Scientist: The target is a bacterial nucleotidyltransferase.

Target sequence: MIPDAEKFLTILNREDVEYVVIGGVAMVAHGSARATFDLDVCYNRSKQNIERLCRALRPLHPRLRGAPKNLPFRFDARTVAAGLNFTLATDWGDFNLLGEVAGLGFYDAVYKSSALQRVAKISCRVLSLDGLYRAKTAAGRDKDLEALKEINGLKDLKERLGEE

Starting binder sequence: MEFENENVWVAIWRMDDDKSGINAKFEAVVYRKDEDLEAPFAVLQGKSLSSIKRKVAKILKSEFDVDFSDLELIGDELQ

Every structure and every binding outcome discussed here is computed from modelled complexes; none is measured.

In the first trial, the binder takes D18E, N23K and Y31K together. D18 is in a loop, where its backbone hydrogen-bonds to the target's K143. N23, also in a loop, rests on the target's A139 and bonds to its backbone through the side chain. Y31, on strand 3, covers the target's L71 and P72, and its side chain bonds to P72's backbone. How does it fare?

Colleague: It is predicted to bind much worse, so the start remains the best design so far. E18 keeps the K143 bond, but K23 finds no steady partner. K31 keeps L71 and the backbone bond yet loses P72, and the binder's W9 lets go of P72 too. Perhaps lysine's charged, flexible chain covers this nonpolar patch less well than an aromatic ring.

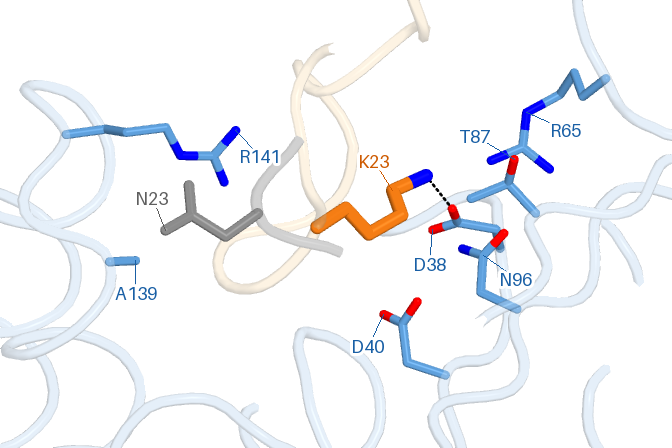
Close-up of N23K, with the old side chain gray, the new one orange and target residues including A139 and R141 blue. These views use one predicted model apiece and draw its polar contacts as dashes; the description keeps to bonds found in a majority of the models.

Scientist: The next trial returns to the start and makes S20V, N23T and Q45R. S20 is a loop residue touching the target's N96, with a backbone bond to R141. N23 is the A139 partner again. Q45, on strand 4, lies against the target's N85 and bonds to its backbone through the side chain.

Colleague: This one is disfavored by the calculation, and nothing is carried forward. R45 actually keeps the N85 contacts and adds a hydrogen bond to T87. V20 and T23, however, make only glancing contact, and the bonds from S20 and N23 are gone. Threonine is shorter than asparagine, which may be why it fails to hold A139.

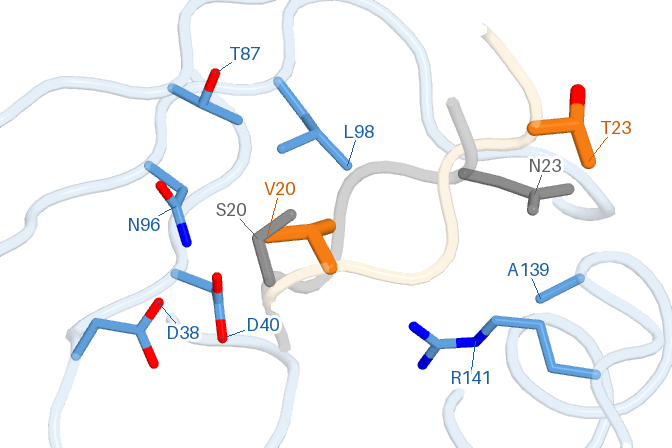
Close-up of S20V and N23T beside target residues D40, N96, L98, A139 and R141.

Scientist: Now D18W, N23E and V43S, again on the start. We have met D18 and N23. V43 is on strand 4, pairing backbone to backbone with the target's A82 while its side chain rests on F86.

Colleague: Predicted affinity is lower, and the start stands. W18 has no steady contact, E23 only grazes the A139 area, and S43 keeps the A82 pairing but loses F86. A small, polar serine probably offers too little greasy surface there, though the three replacements can't be separated.

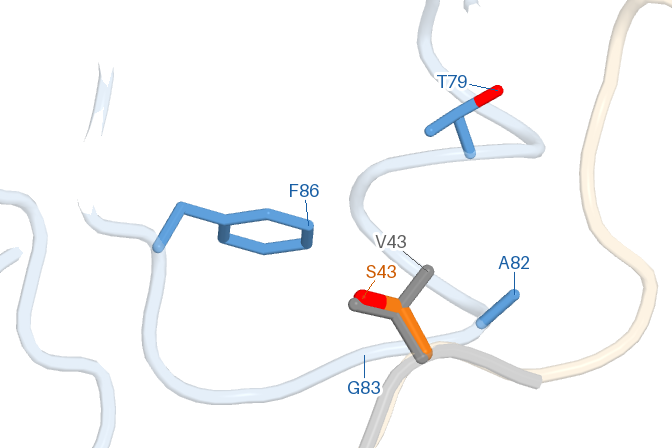
Close-up of V43S with the target's T79, A82, G83 and F86.

Scientist: Next are D18G, E27K and A42L. E27, on strand 3, grazes the target's L64, R65, N85 and T87. A42, on strand 4, just reaches A82.

Colleague: By the model, this version is less likely to bind, so it is dropped. G18 retains the K143 bond, since the backbone makes it. L42 gains nothing over alanine. K27 settles on T87, but elsewhere Q45 loses its bond to N85 and the binder's I22 loses F86. One possible cost is K27's positive charge so near the target's R65.

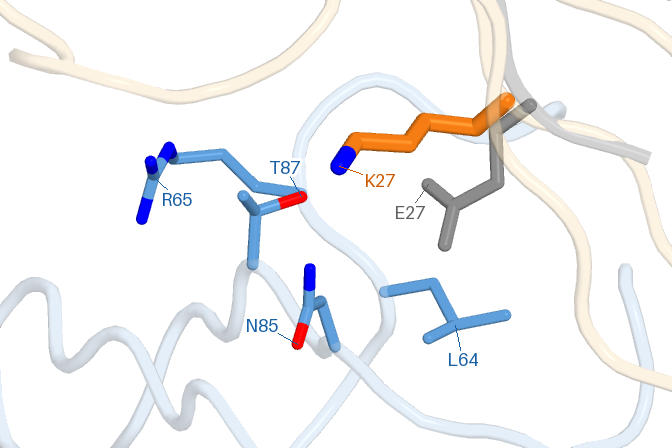
Close-up of E27K with the target's L64, R65, N85 and T87.

Scientist: Then E27V, Y31F and P40N, still on the start. P40 is a loop residue resting on the target's F73 and T79; Y31 is the one covering L71 and P72.

Colleague: It is predicted to bind far more weakly, and the start is kept. The model gives no trustworthy placement for this variant, so there are no new contacts to read and no way to say which replacement matters most.

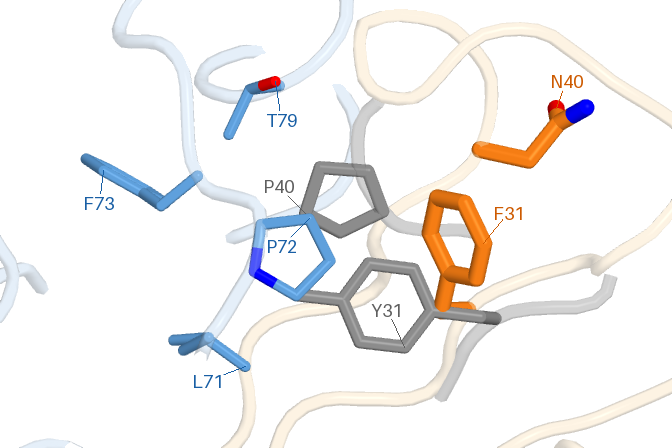
Close-up of P40N and Y31F near the target's L71, P72, F73 and T79.

Scientist: The following trial makes W13F, E38M and V43I. W13, on strand 2, fills a patch formed by the target's L64, G66, A67, P68 and L71. E38, in a loop, has a salt bridge with R74 as well as a backbone pairing to it. V43 is the strand 4 residue against F86.

Colleague: This trio is favored by the calculation and becomes the best design so far. F13 touches the same five residues as the tryptophan did. M38 gives up the salt bridge but keeps the backbone pairing and spreads over P72, F73 and R74. I43 swaps F86 for F73. The likeliest gain is extra nonpolar contact around P72 and F73, but the three share the credit.

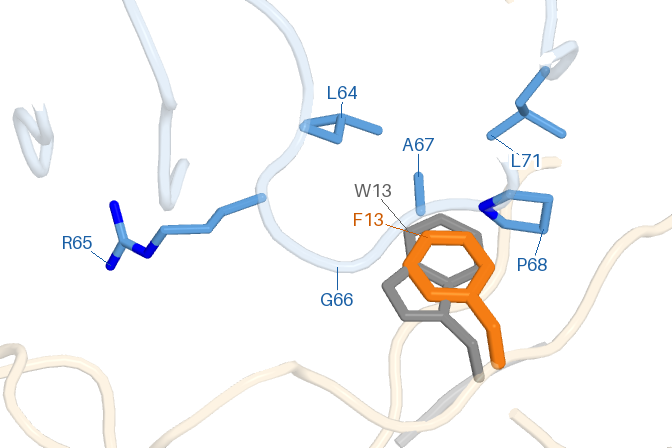
Close-up of W13F in the patch formed by the target's L64, R65, G66, A67, P68 and L71.

Scientist: On that new design come N23V, F41M and Q45Y. N23 still bonds to A139's backbone and now leans on R141. F41, on strand 4, grazes A82. Q45 has its side-chain bond to N85's backbone.

Colleague: Predicted affinity is much lower, so all three are discarded. M41 behaves like the phenylalanine. V23 touches A139 and Y45 touches N85, but both side-chain hydrogen bonds disappear. Valine cannot make one at all, so lost polar pairing is a reasonable suspect.

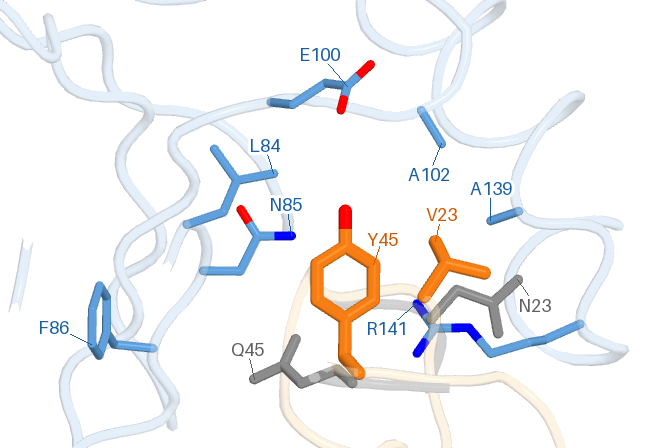
Close-up of Q45Y and N23V with target residues including N85, F86, A139 and R141.

Scientist: What about F13L, D18T and M38I? F13 is in its five-residue patch, D18 has its backbone bond to K143, and M38 covers P72, F73 and R74.

Colleague: The model rates it far less likely to bind, and the best design so far is unchanged. The variant isn't placed reliably, so its contacts can't explain the drop.

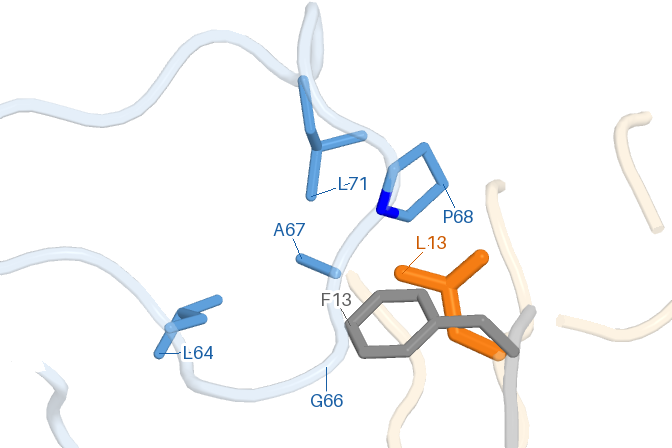
Close-up of F13L, the variant laid onto the earlier design's pose, with the target's L64, G66, A67, P68 and L71.

Scientist: F13L appears again, this time with D36S and A39L. D36 is a loop residue in a salt bridge with the target's R74, and A39, in the same loop, rests on R78.

Colleague: Again the prediction is much weaker binding, again without a dependable pose, and nothing is kept. Serine has no charge with which to hold R74, which may contribute. F13L is common to both failures, but it never appears alone, so the suspicion stays a suspicion.

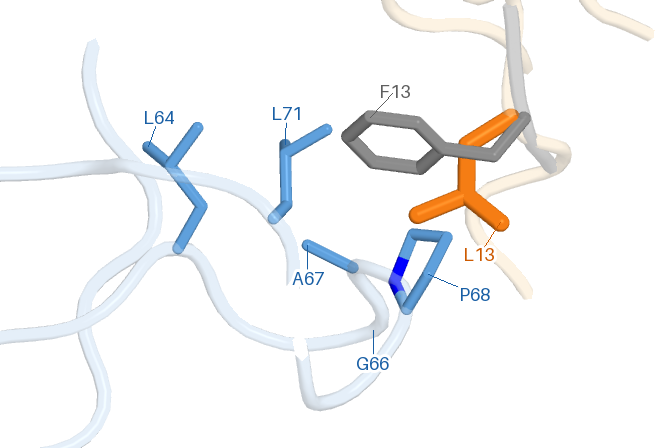
Close-up of F13L, the variant laid onto the earlier design's pose, beside the target's L64, G66, A67, P68 and L71.

Scientist: Now D17Q, S20Y and E27I. D17, in a loop, has a salt bridge with the target's R65 but sits close to the like-charged D38. S20 touches N96 and has backbone bonds to D38 and R141. E27 now rests on L64.

Colleague: It is predicted to bind worse, so the previous design holds. Y20 reaches many target residues, namely I22, G23, D40, L132, A135 and K136, but the old S20 contacts go. Q17 has no steady partner, and I27 only grazes T87. Tyrosine's bulk may disturb the loop: the binder's G21 loses its backbone bond to D40 as well.

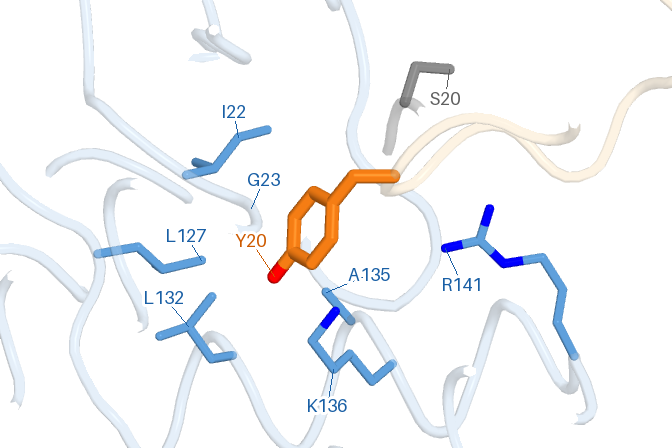
Close-up of S20Y, the old binder laid onto the new pose, with target residues including I22, G23, L132, A135 and K136.

Scientist: The next set is D17S, I22V and E27A. The binder's I22 is a loop residue nestled among the target's N85, F86, T87 and L98; D17 and E27 are as before.

Colleague: The calculation puts this below the best design so far, which stays. V22 keeps T87 and L98 and gains a backbone bond to R141, but loses N85 and F86. S17 only grazes its surroundings, and A27 touches nothing steadily. All three side chains are smaller, so the simplest inference is lost contact.

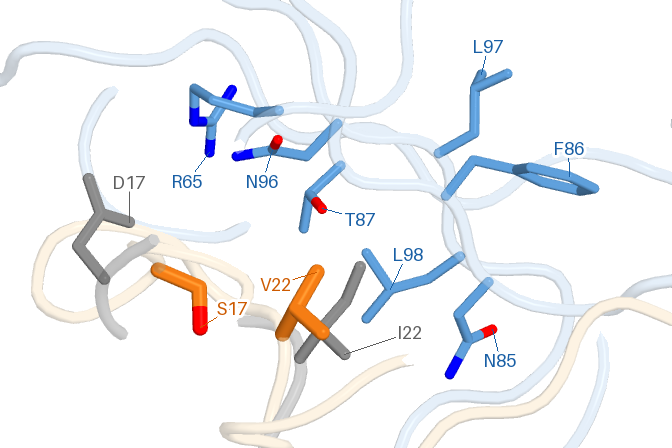
Close-up of I22V and D17S with target residues including R65, N85, F86, T87 and L98.

Scientist: Then W9Y, M38E and S50A. W9, on strand 2, rests on P72. M38 covers P72, F73 and R74. S50 is on helix 1, away from the target.

Colleague: Weaker binding is predicted, and the set is rejected. E38 regains the salt bridge with R74 but gives up P72 and F73, while Y9 only grazes L71. A50 is as uninvolved as the serine. Charge satisfies the arginine, but probably at the expense of the nonpolar surface beside it.

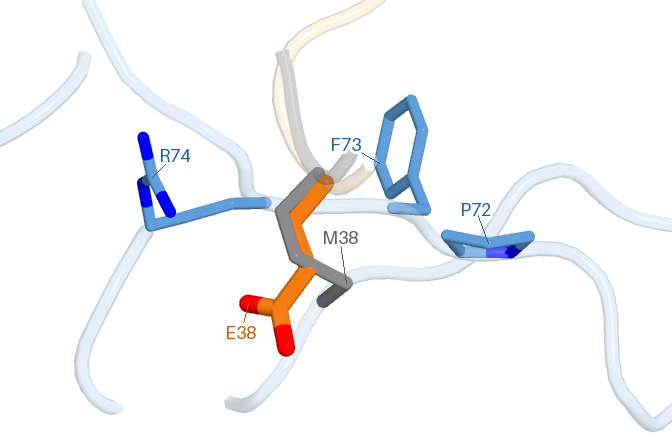
Close-up of M38E with the target's P72, F73 and R74.

Scientist: Next come D16N, Y31K and A39L. D16 is a loop residue with no steady contact at this stage. Y31 covers L71 and P72, and A39 touches R78.

Colleague: Predicted binding falls sharply, so none of it is retained. L39 still touches R78, and N16 grazes R65. K31 keeps its bond to P72's backbone but no longer covers L71 or P72, and W9, F13 and L37 each lose a contact nearby. As before, losing the aromatic ring is the likely weakness.

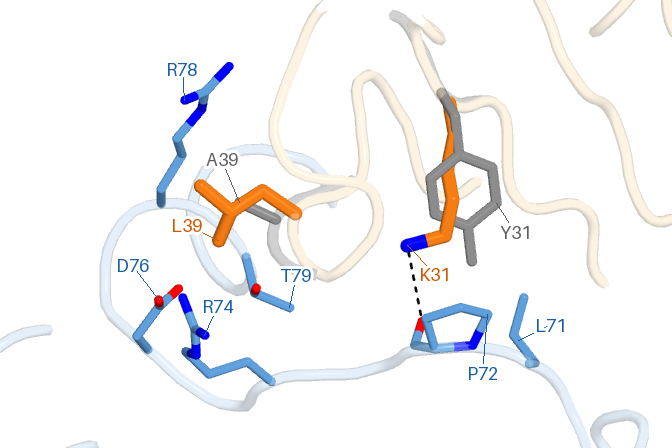
Close-up of Y31K and A39L with target residues including L71, P72, R74 and R78.

Scientist: This trial makes G21L, E27Y and A42K. G21, in a loop, has a backbone bond to the target's D40. E27 rests on L64, and A42 grazes A82.

Colleague: The set is predicted to bind more tightly, and all three replacements are carried forward. L21 trades the D40 bond for contact with the target's I22 and G23. Y27 stays on L64 and bonds to T87, both backbone and side chain. K42 changes little. D16 now makes backbone bonds to R65. Y27 plausibly helps by pairing an aromatic ring with a polar hydroxyl, though no variant isolates it.

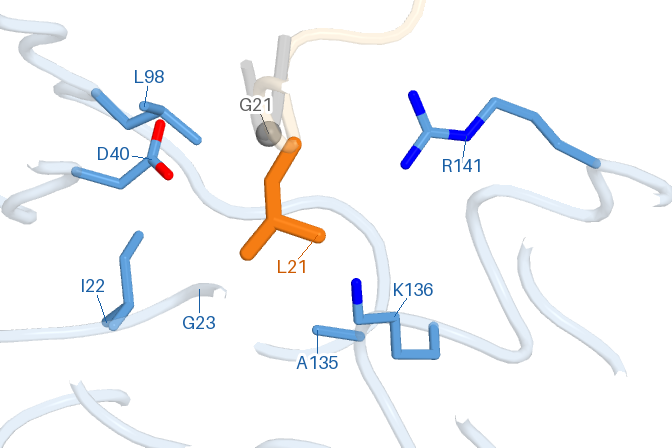
Close-up of G21L with target residues including I22, G23, D40 and A135.

Scientist: On the updated design, try V29E, L37N and A39G. V29, on strand 3, grazes L64 and L71. L37, in a loop, rests on P72, and A39 on R78.

Colleague: By the model it is far less likely to bind, and the design before it stays. N37 and G39 form backbone bonds to R74 and R78, and E29 still only grazes the target. But L37's hold on P72 goes, as do D36's salt bridge with R74 and Y31's bond to P72. Polar asparagine is probably a poor match for P72.

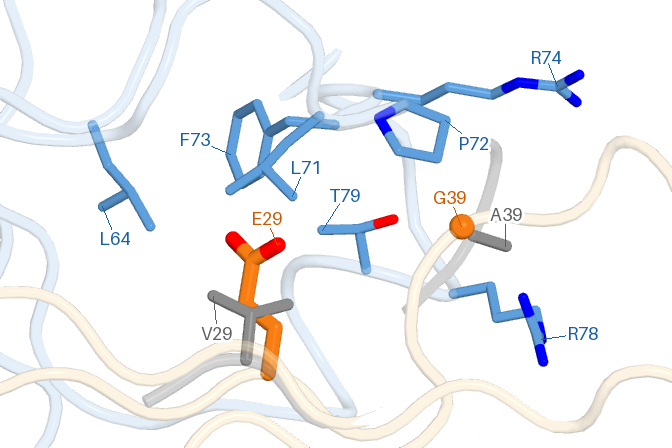
Close-up of A39G and V29E with target residues including L64, L71, R74 and R78.

Scientist: Now F13W, D16A and Q45N. F13 covers G66, A67, P68 and L71. D16 leans on R65 and bonds to it through its backbone. Q45 bonds to N85's backbone.

Colleague: This is strongly disfavored, so the best design so far survives. W13 fits the patch and even regains L64, so contacts there don't explain the fall. A16 loses R65 entirely, D17 loses its salt bridge with R65, and N45 only grazes N85. Asparagine's shorter side chain may simply not reach.

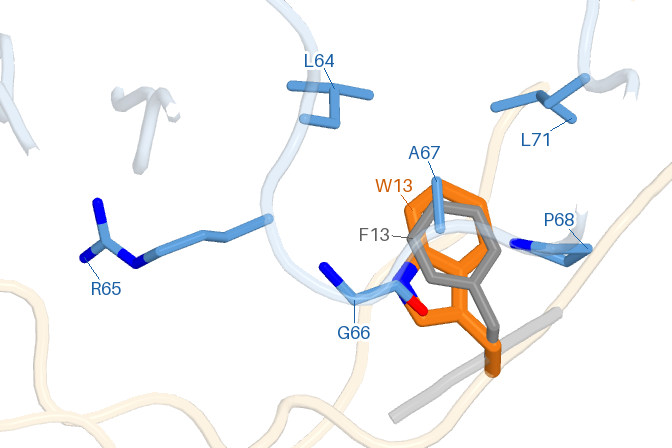
Close-up of F13W with the target's L64, R65, G66, A67, P68 and L71.

Scientist: And R14Y, M15K and Q45A? R14, on strand 2, grazes R65 and G66. M15, in a loop, rests on T87, and Q45 is the N85 partner.

Colleague: Predicted binding is much weaker, and the replacements are set aside. Y14 still grazes G66, and A45 touches nothing steadily. K15 leaves T87 and moves against R65 and G66, placing two positive charges close together, a likely penalty. D16's backbone bonds to R65 vanish too.

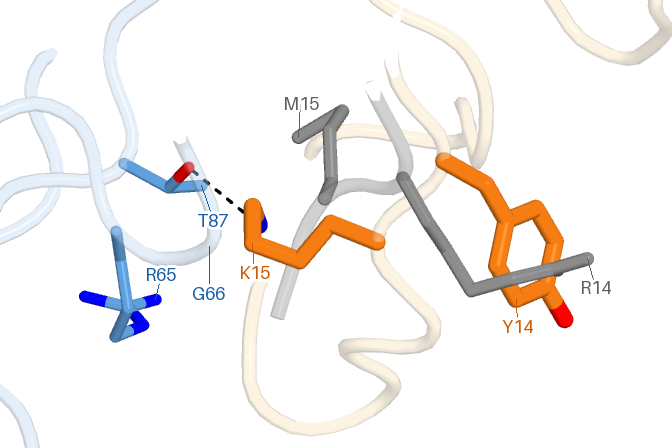
Close-up of M15K and R14Y with the target's R65, G66 and T87.

Scientist: So which design ends up on top?

Colleague: The one that gained G21L, E27Y and A42K on top of W13F, E38M and V43I. It is predicted to bind far more tightly than the start.

Final binder sequence: MEFENENVWVAIFRMDDDKSLINAKFYAVVYRKDEDLMAPFKILQGKSLSSIKRKVAKILKSEFDVDFSDLELIGDELQ

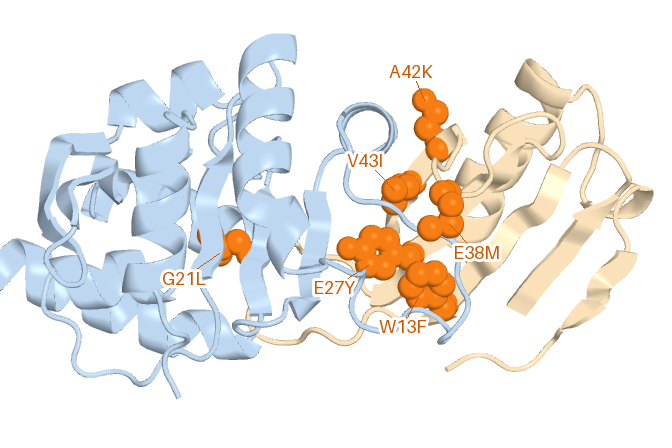
The whole final complex, with the target pale blue, the binder pale orange and the side chains that differ from the start as orange spheres.

Scientist: What does this target want from a binder?

Colleague: The predictions favor a nonpolar, partly aromatic face over the target's L64 to F73 stretch. F13 fills the patch from G66 to L71; leucine there appears only in sets that fail badly, and tryptophan fits by contact but did not help when it returned. Y31 seems to need both its ring and its hydroxyl, since lysine and phenylalanine each came with large losses. W9, L37 and M38 cover P72, and at 38 methionine looks better than glutamate, despite the glutamate's salt bridge with R74.

Around that face, polar contacts matter. N23 and Q45 use side-chain amides to reach the backbones of A139 and N85, and no substitute tried at either position came out ahead. Acidic D17, E35 and D36 suit the target's R65, R78 and R74. At 27, tyrosine is the only replacement found in a winning set; lysine, valine, isoleucine and alanine all sat in losing ones.

In the loop, keep S20 small and the binder's I22 full-sized; L21 is acceptable. Avoid adding positive charge near R65, shortening the amides, or putting polar groups against P72. Since replacements always came in threes, treat each of these as a well-supported suspicion, not an isolated effect.